Student: Which surface of the target, an ester cyclase from Halobacteria, does this minibinder cover?
Target: MTETNTAQSEQVARDFVAWENGDDSKIDVVSESLDMYNPGLPNGEAHHREEVAAYLYESRAAFPDAAFLIEEIVADDNVILAELTVRGTHQGEFKGIPPTGRRVEFGAMARYVVADGKVEECHVYYDTKTLANQLGLTFPTVLGQLPKLILRKLKAKL
Starting binder: EERETLIKFFIKTQKELDKKFKRMVERLIKRGTDPKIIKEAVEEYRKIKKRRLEALKEILKEL

Tutor: Its two helices lie across a sheet of strands and the adjoining loops. There the target offers hydrophobic Val74, Val79, Leu81, Met109 and Tyr125, bordered by acidic Glu72, Asp76, Asp77, Glu83 and Asp127, and by basic Arg111. All the structures and binding effects here are computed and would need testing in the laboratory.

Student: What happens with D34E and E44F?

Tutor: The binder's loop residue Asp34 sits against the target's like-charged Asp127, while Glu44, in the second helix, touches Leu81 and forms a salt bridge with Arg111. Predicted binding is about the same, so the starting design remains the current lead. Glu34 keeps the charge conflict. Phe44 rests on Val79, Leu81 and Arg111, perhaps making up in packing for the lost bridge.

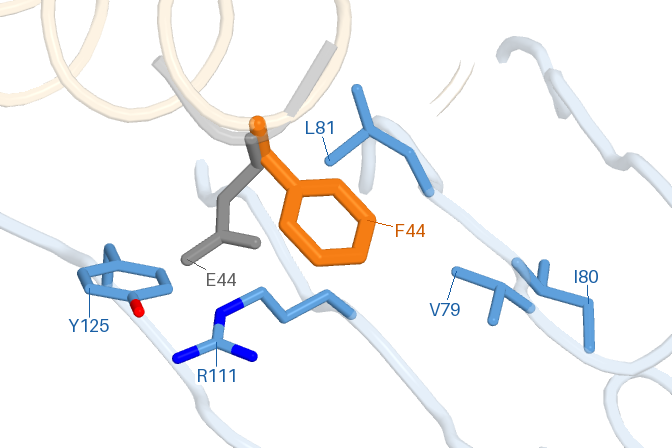
E44F near the target's Val79, Leu81 and Arg111, with the old side chain gray, the new one orange and target residues blue. These views use one predicted model apiece and draw its polar contacts as dashes; the text follows the consensus of the predictions, so the two can differ.

Student: And I48M with A55R?

Tutor: Both are in the second helix, where Ile48 leans on the target's Val79 and Ala55 has no lasting contact. This mutant scores above the start and becomes the current lead. Met48 spreads over Val74, Ala75, Asp76, Val79 and Leu81, while Arg55 touches Thr2 and pairs with Asp76. A flexible hydrophobic chain and a positive charge plausibly suit these spots, though their contributions cannot be separated.

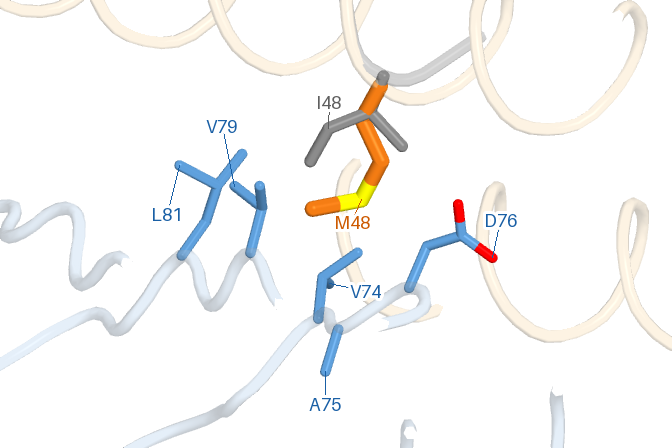
I48M beside the target's Val74, Ala75, Asp76, Val79 and Leu81.

Student: How about F21Y, R27E and M48Q?

Tutor: In the first helix, Phe21 grazes the target's Val74 and Arg27 bridges to Glu72 and Glu83; Met48 covers the patch just described. Predicted binding is far weaker, with no reliable placement on the target. Glu27 would face two acids, and Gln48 would put an amide on mostly hydrophobic ground, but any of the replacements could contribute.

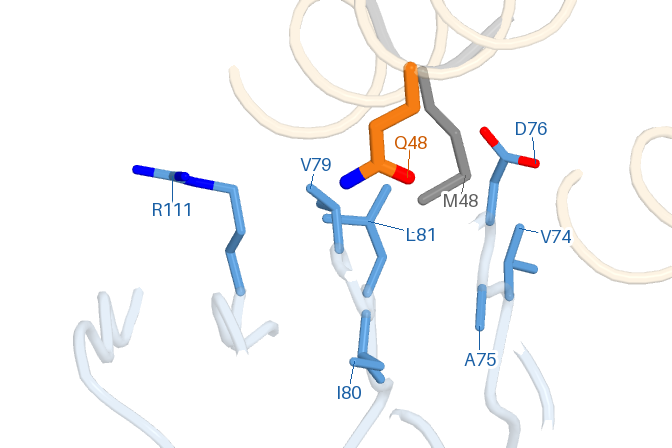
M48Q, laid onto the earlier design's pose, near the target's Val74, Val79 and Leu81.

Student: What do L17S and R31E do?

Tutor: These lie in the first helix. Leu17 brushes the target's Val74 and Ala75, and Arg31 forms a salt bridge with Glu83 and a hydrogen bond to Thr85. The mutant falls far below the current lead, and its position is uncertain. Reversing a charge near Glu83 may cause repulsion, and serine may also take away hydrophobic support.

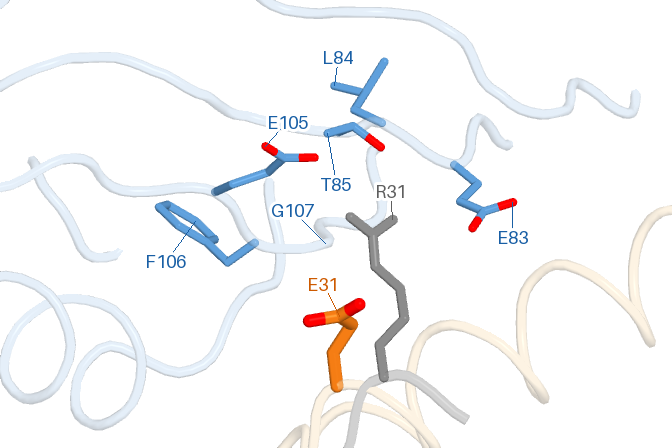
R31E near the target's Glu83, Thr85 and Gly107.

Student: What about F21L and R52Y?

Tutor: Phe21 has only that light contact with the target's Val74, whereas Arg52, in the second helix, lies against Asp76 and pairs with its charge. Together they give much weaker predicted binding and no dependable model of the complex. Tyrosine cannot supply the salt bridge, and a smaller residue at 21 might alter how the binder's helices pack.

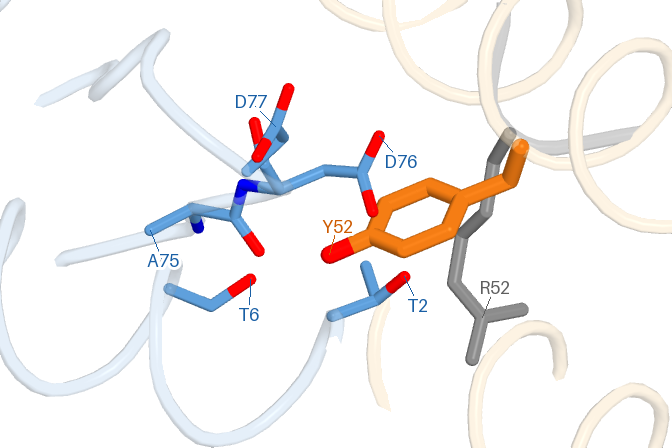
R52Y, laid onto the earlier design's pose, near the target's Thr2, Asp76 and Asp77.

Student: How does L28N fare alone?

Tutor: Leu28, in the first helix, just reaches the target's Glu83 and Ala108. The mutant scores below the current lead. Asn28 gains a hydrogen bond to Glu83, and the salt bridge to Glu72 passes from the binder's Arg23 to Lys20, while Arg31 stops packing against Thr85. These exchanges do not clearly explain the decline.

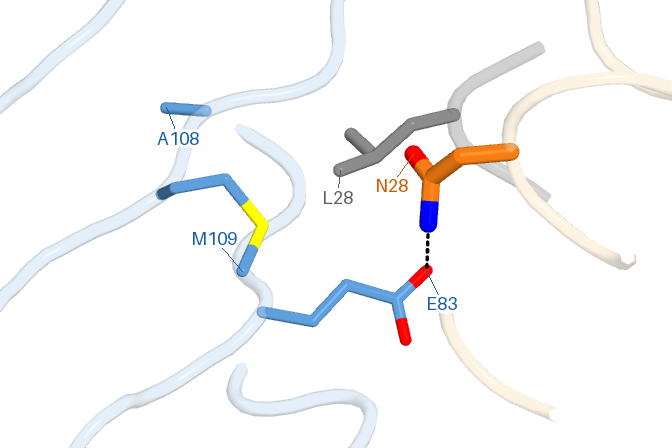
L28N beside the target's Glu83, Ala108 and Met109.

Student: And R31N with R55N?

Tutor: Arg31 engages the target's Glu83 and Thr85, and Arg55 engages Thr2 and Asp76, at opposite ends of the interface. Binding is predicted to be far weaker, and no trustworthy pose emerges. Asparagine is short and neutral, so the mutant probably gives up both salt bridges at once.

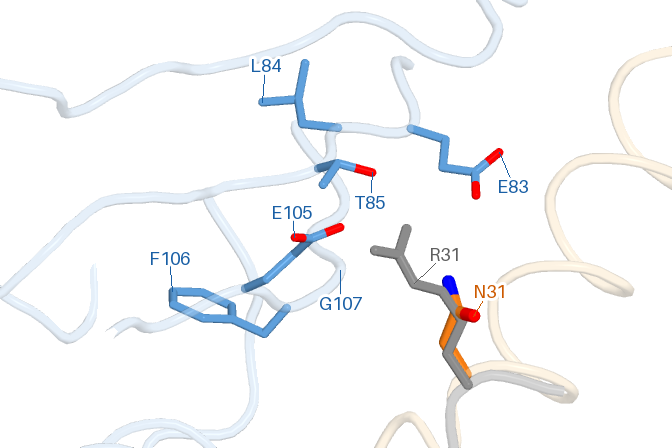
R31N near the target's Glu83, Thr85 and Gly107.

Student: What comes of L17F, E40F and E44R?

Tutor: Leu17 skims the target's Val74 and Ala75. On the second helix, Glu40 rests on Tyr125, and Glu44 contacts Leu81 and pairs with Arg111. This combination scores far below the current lead and cannot be placed with confidence. Phenylalanine at 44 was tolerated earlier, so repulsion between Arg44 and Arg111 is a likelier culprit than the lost bridge alone. The new rings could also cause crowding.

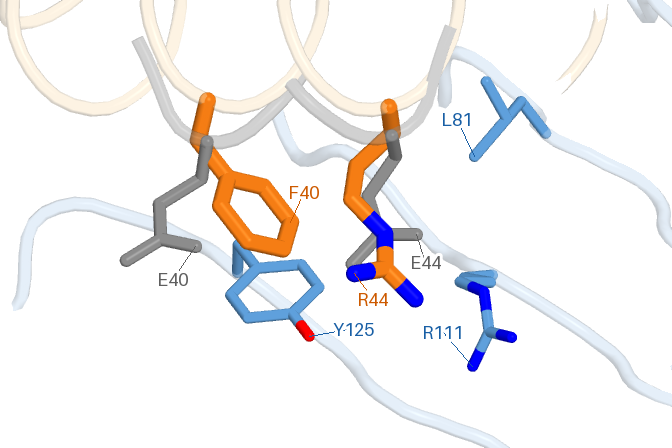
E44R and E40F near the target's Leu81, Arg111 and Tyr125.

Student: What does L17I do by itself?

Tutor: It changes the branching of the side chain that brushes the target's Val74 and Ala75. Predicted binding is weaker. Ile17 grazes only Val74; elsewhere, the binder's Lys20 gains a bridge to Glu72 and Arg55 leaves Thr2. Leucine's shape may fit this helix position better, although such small contact changes leave the cause open.

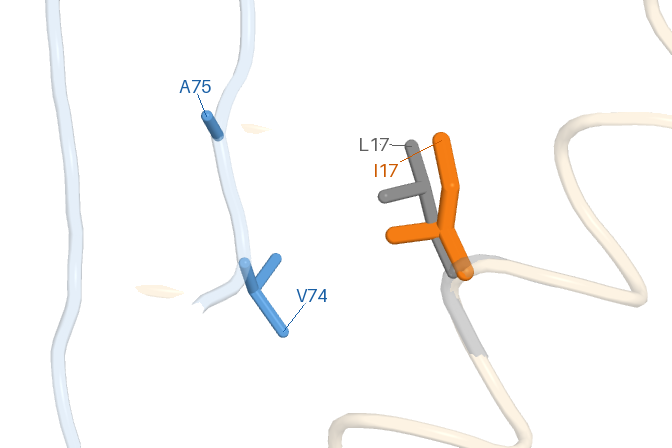
L17I beside the target's Val74 and Ala75.

Student: How about K20V, R27P and R51H?

Tutor: Lys20 lies on the target's Glu72, Arg27 bridges Glu72 and Glu83, and Arg51, in the second helix, pairs with Asp77 and hydrogen-bonds to Asn78. The mutant ends up far below the current lead, without a credible pose. Each replacement removes a positive charge facing an acid, and proline is also likely to disrupt the first helix.

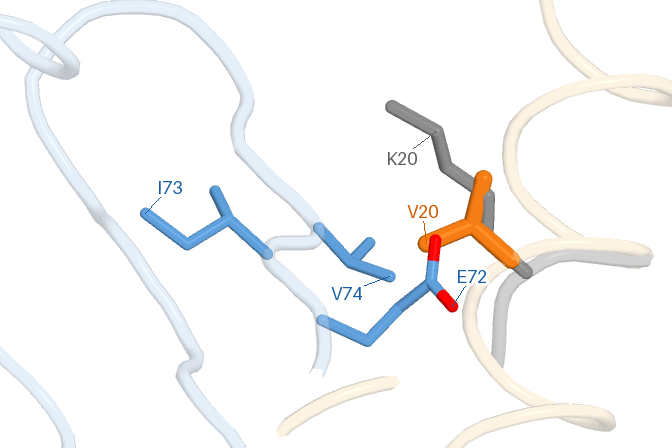
K20V, laid onto the earlier design's pose, near the target's Glu72, Ile73 and Val74.

Student: What if L28N comes with T33Q and I37N?

Tutor: Leu28 lightly touches the target's Glu83 and Ala108, Thr33 in the binder's loop has no regular partner, and Ile37, early in the second helix, sits on Tyr125 and Tyr126. Predicted binding is stronger, making this the current lead. Gln33 hydrogen-bonds to the backbone of Tyr125 and Asp127 and lies against Tyr126. Asn37 stays on Tyr125, and Asn28 now meets Met109, though Arg51 loses its bond to Asn78.

Student: Why the difference from L28N alone?

Tutor: The gain presumably depends on one or both accompanying replacements. Amides suit exposed backbone because they can both donate and accept hydrogen bonds, but neither replacement is tested separately.

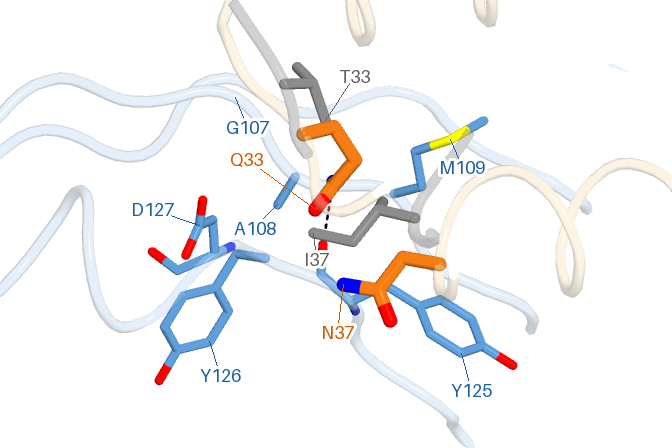
I37N and T33Q near the target's Tyr125, Tyr126 and Asp127.

Student: What about A41I?

Tutor: Ala41, in the second helix, touches the target's Met109. The mutant scores above the current lead and takes its place. Ile41 reaches both Met109 and Tyr125, so the larger hydrophobic side chain probably fills space that alanine leaves empty. Here the gain belongs to a single replacement.

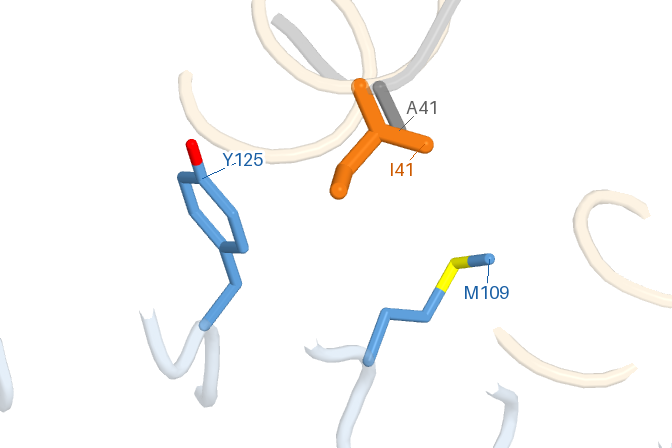
A41I beside the target's Met109 and Tyr125.

Student: And R31L with N37L?

Tutor: In the current lead, Arg31 hydrogen-bonds to the target's Thr85 and rests on Gly107, while Asn37 touches Tyr125 and bonds to the backbone of Tyr126. Predicted binding comes out weaker. Leu31 has no stable contact. Leu37 lies against Tyr125, Tyr126 and Asp127, but its side chain cannot hydrogen-bond. The binder's Gln33 also trades its bond to Tyr125 for one to Gly107, and Met24 leaves Met109. Added packing apparently does not offset the disturbed polar network.

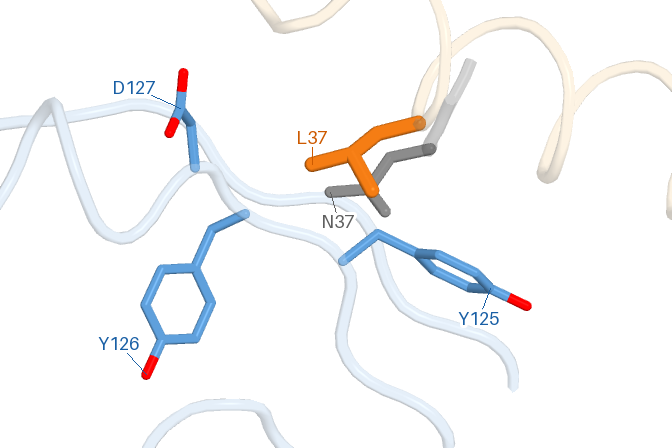
N37L beside the target's Tyr125, Tyr126 and Asp127.

Student: How do T5R and E43K fare?

Tutor: Neither Thr5, in the first helix, nor Glu43, in the second, keeps contact with the target. The mutant scores about level with the current lead, which stays. The new residues also make no lasting contact, so their positive charge is probably too distant to matter.

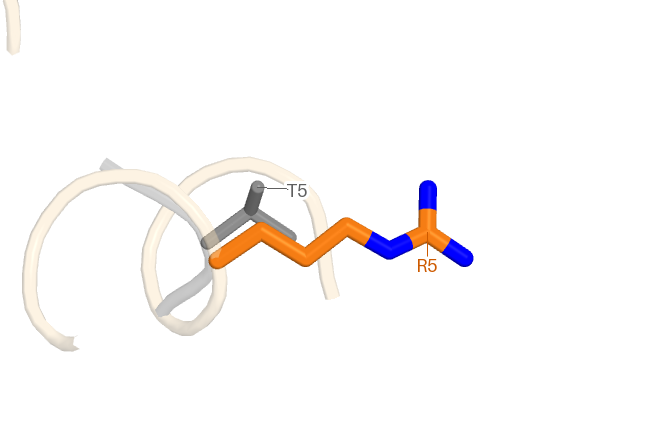
T5R, with no target residue close enough to draw.

Student: What about T5E with K19R?

Tutor: Lys19, like Thr5, is a first-helix residue without a steady partner on the target. Predicted binding hardly changes, and the pair is not kept. Neither new residue engages the target. The binder's Arg23 and Arg27 lose their bridges to Glu72, suggesting that those particular pairings are dispensable.

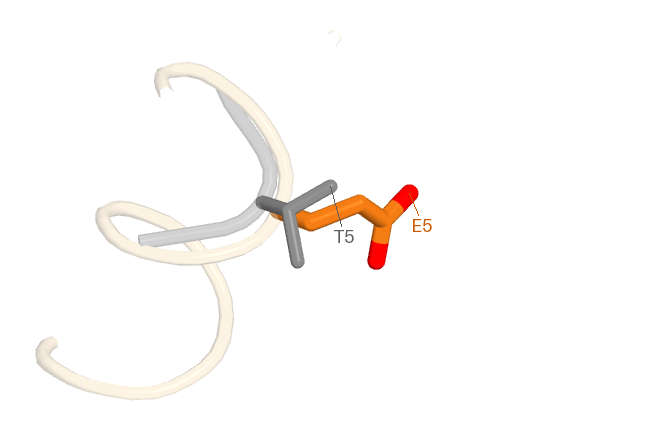
T5E, with no target residue near enough to show.

Student: And E1S, E43K and R46E?

Tutor: Glu1 is at the binder's tip, and Glu43 and Arg46 are in its second helix, all clear of the target. The result is essentially a tie, so the current lead holds. The replacements remain outside the interface, which likely explains why even charge reversals are tolerated.

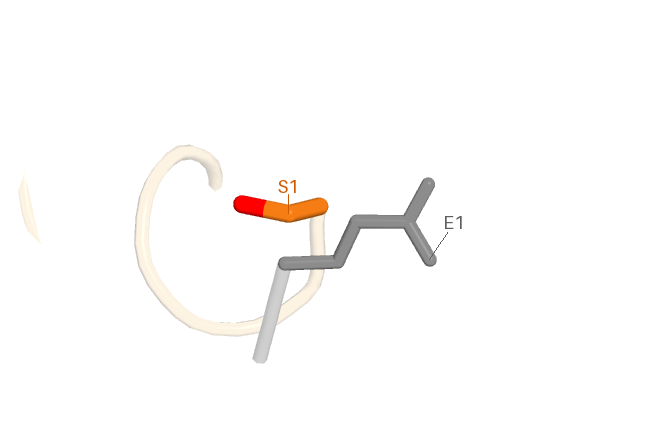
E1S, with no target residue within drawing range.

Student: What happens when E43K is paired with E58R?

Tutor: Glu58, like Glu43, lies in the second helix without a regular target contact. Predicted binding is again similar, and the current lead is retained. Neither new side chain finds a partner, and Arg27 loses its bridge to the target's Glu72. Extra positive charge seems to do little unless it reaches an acid.

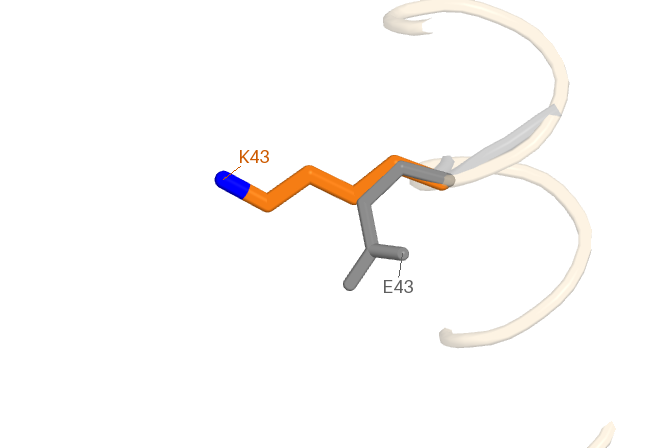
E43K, with no target residue close enough to appear.

Student: How about R23Y, M24K and R27L?

Tutor: Along the first helix, Arg23 pairs with the target's Glu72, and Arg27 with Glu72 and Glu83. Between them, Met24 nestles against Glu72, Val74, Ala82, Glu83 and Met109. This mutant scores far below the current lead, with no convincing pose. Lys24 would bring a charge into a partly hydrophobic site while both arginines disappear; either change could be damaging.

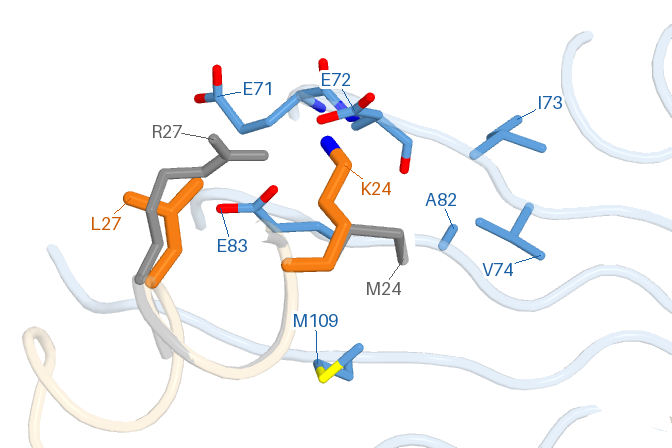
M24K and R27L, laid onto the earlier design's pose, near the target's Glu72, Val74, Glu83 and Met109.

Student: Which design is best overall?

Tutor: The one carrying I48M, A55R, L28N, T33Q, I37N and A41I. Its predicted binding is far stronger than the start's, and its interface is modelled with confidence.
Final binder: EERETLIKFFIKTQKELDKKFKRMVERNIKRGQDPKNIKEIVEEYRKMKKRRLERLKEILKEL

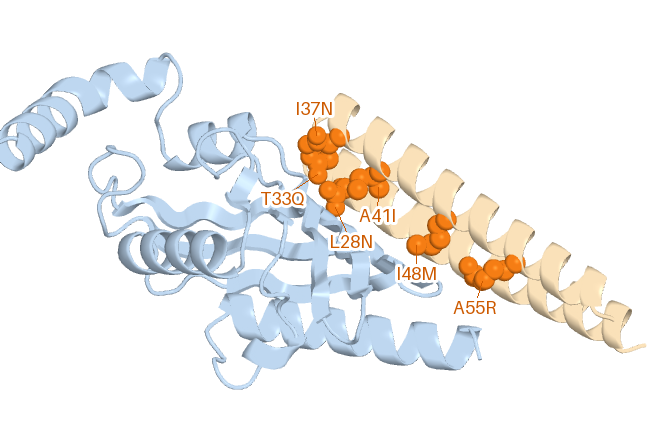
The whole final complex, with the target pale blue, the binder pale orange and side chains that differ from the start as orange spheres.

Student: What does this target want from a binder?

Tutor: The predictions favor a hydrophobic center: binder Met24, Ile41, Tyr45 and Met48 over the target's Val74, Val79, Leu81, Met109 and Tyr125, with Leu17 and Phe21 beside Val74. Around it, they favor long, basic side chains at binder positions 20, 27, 51, 52 and 55, facing Glu72, Glu83, Asp76 and Asp77. They also favor hydrogen bonding from binder Arg31 to Thr85, and from amides at 33 and 37 to the target's backbone around Tyr126. Binder position 44 appears to accept glutamate or phenylalanine opposite Arg111.

They disfavor like charges facing Glu83 or Arg111, polar replacements in the center, proline in a contacting helix and losing several salt bridges together, though these lessons come from combined replacements. Changing charges away from the interface makes little predicted difference.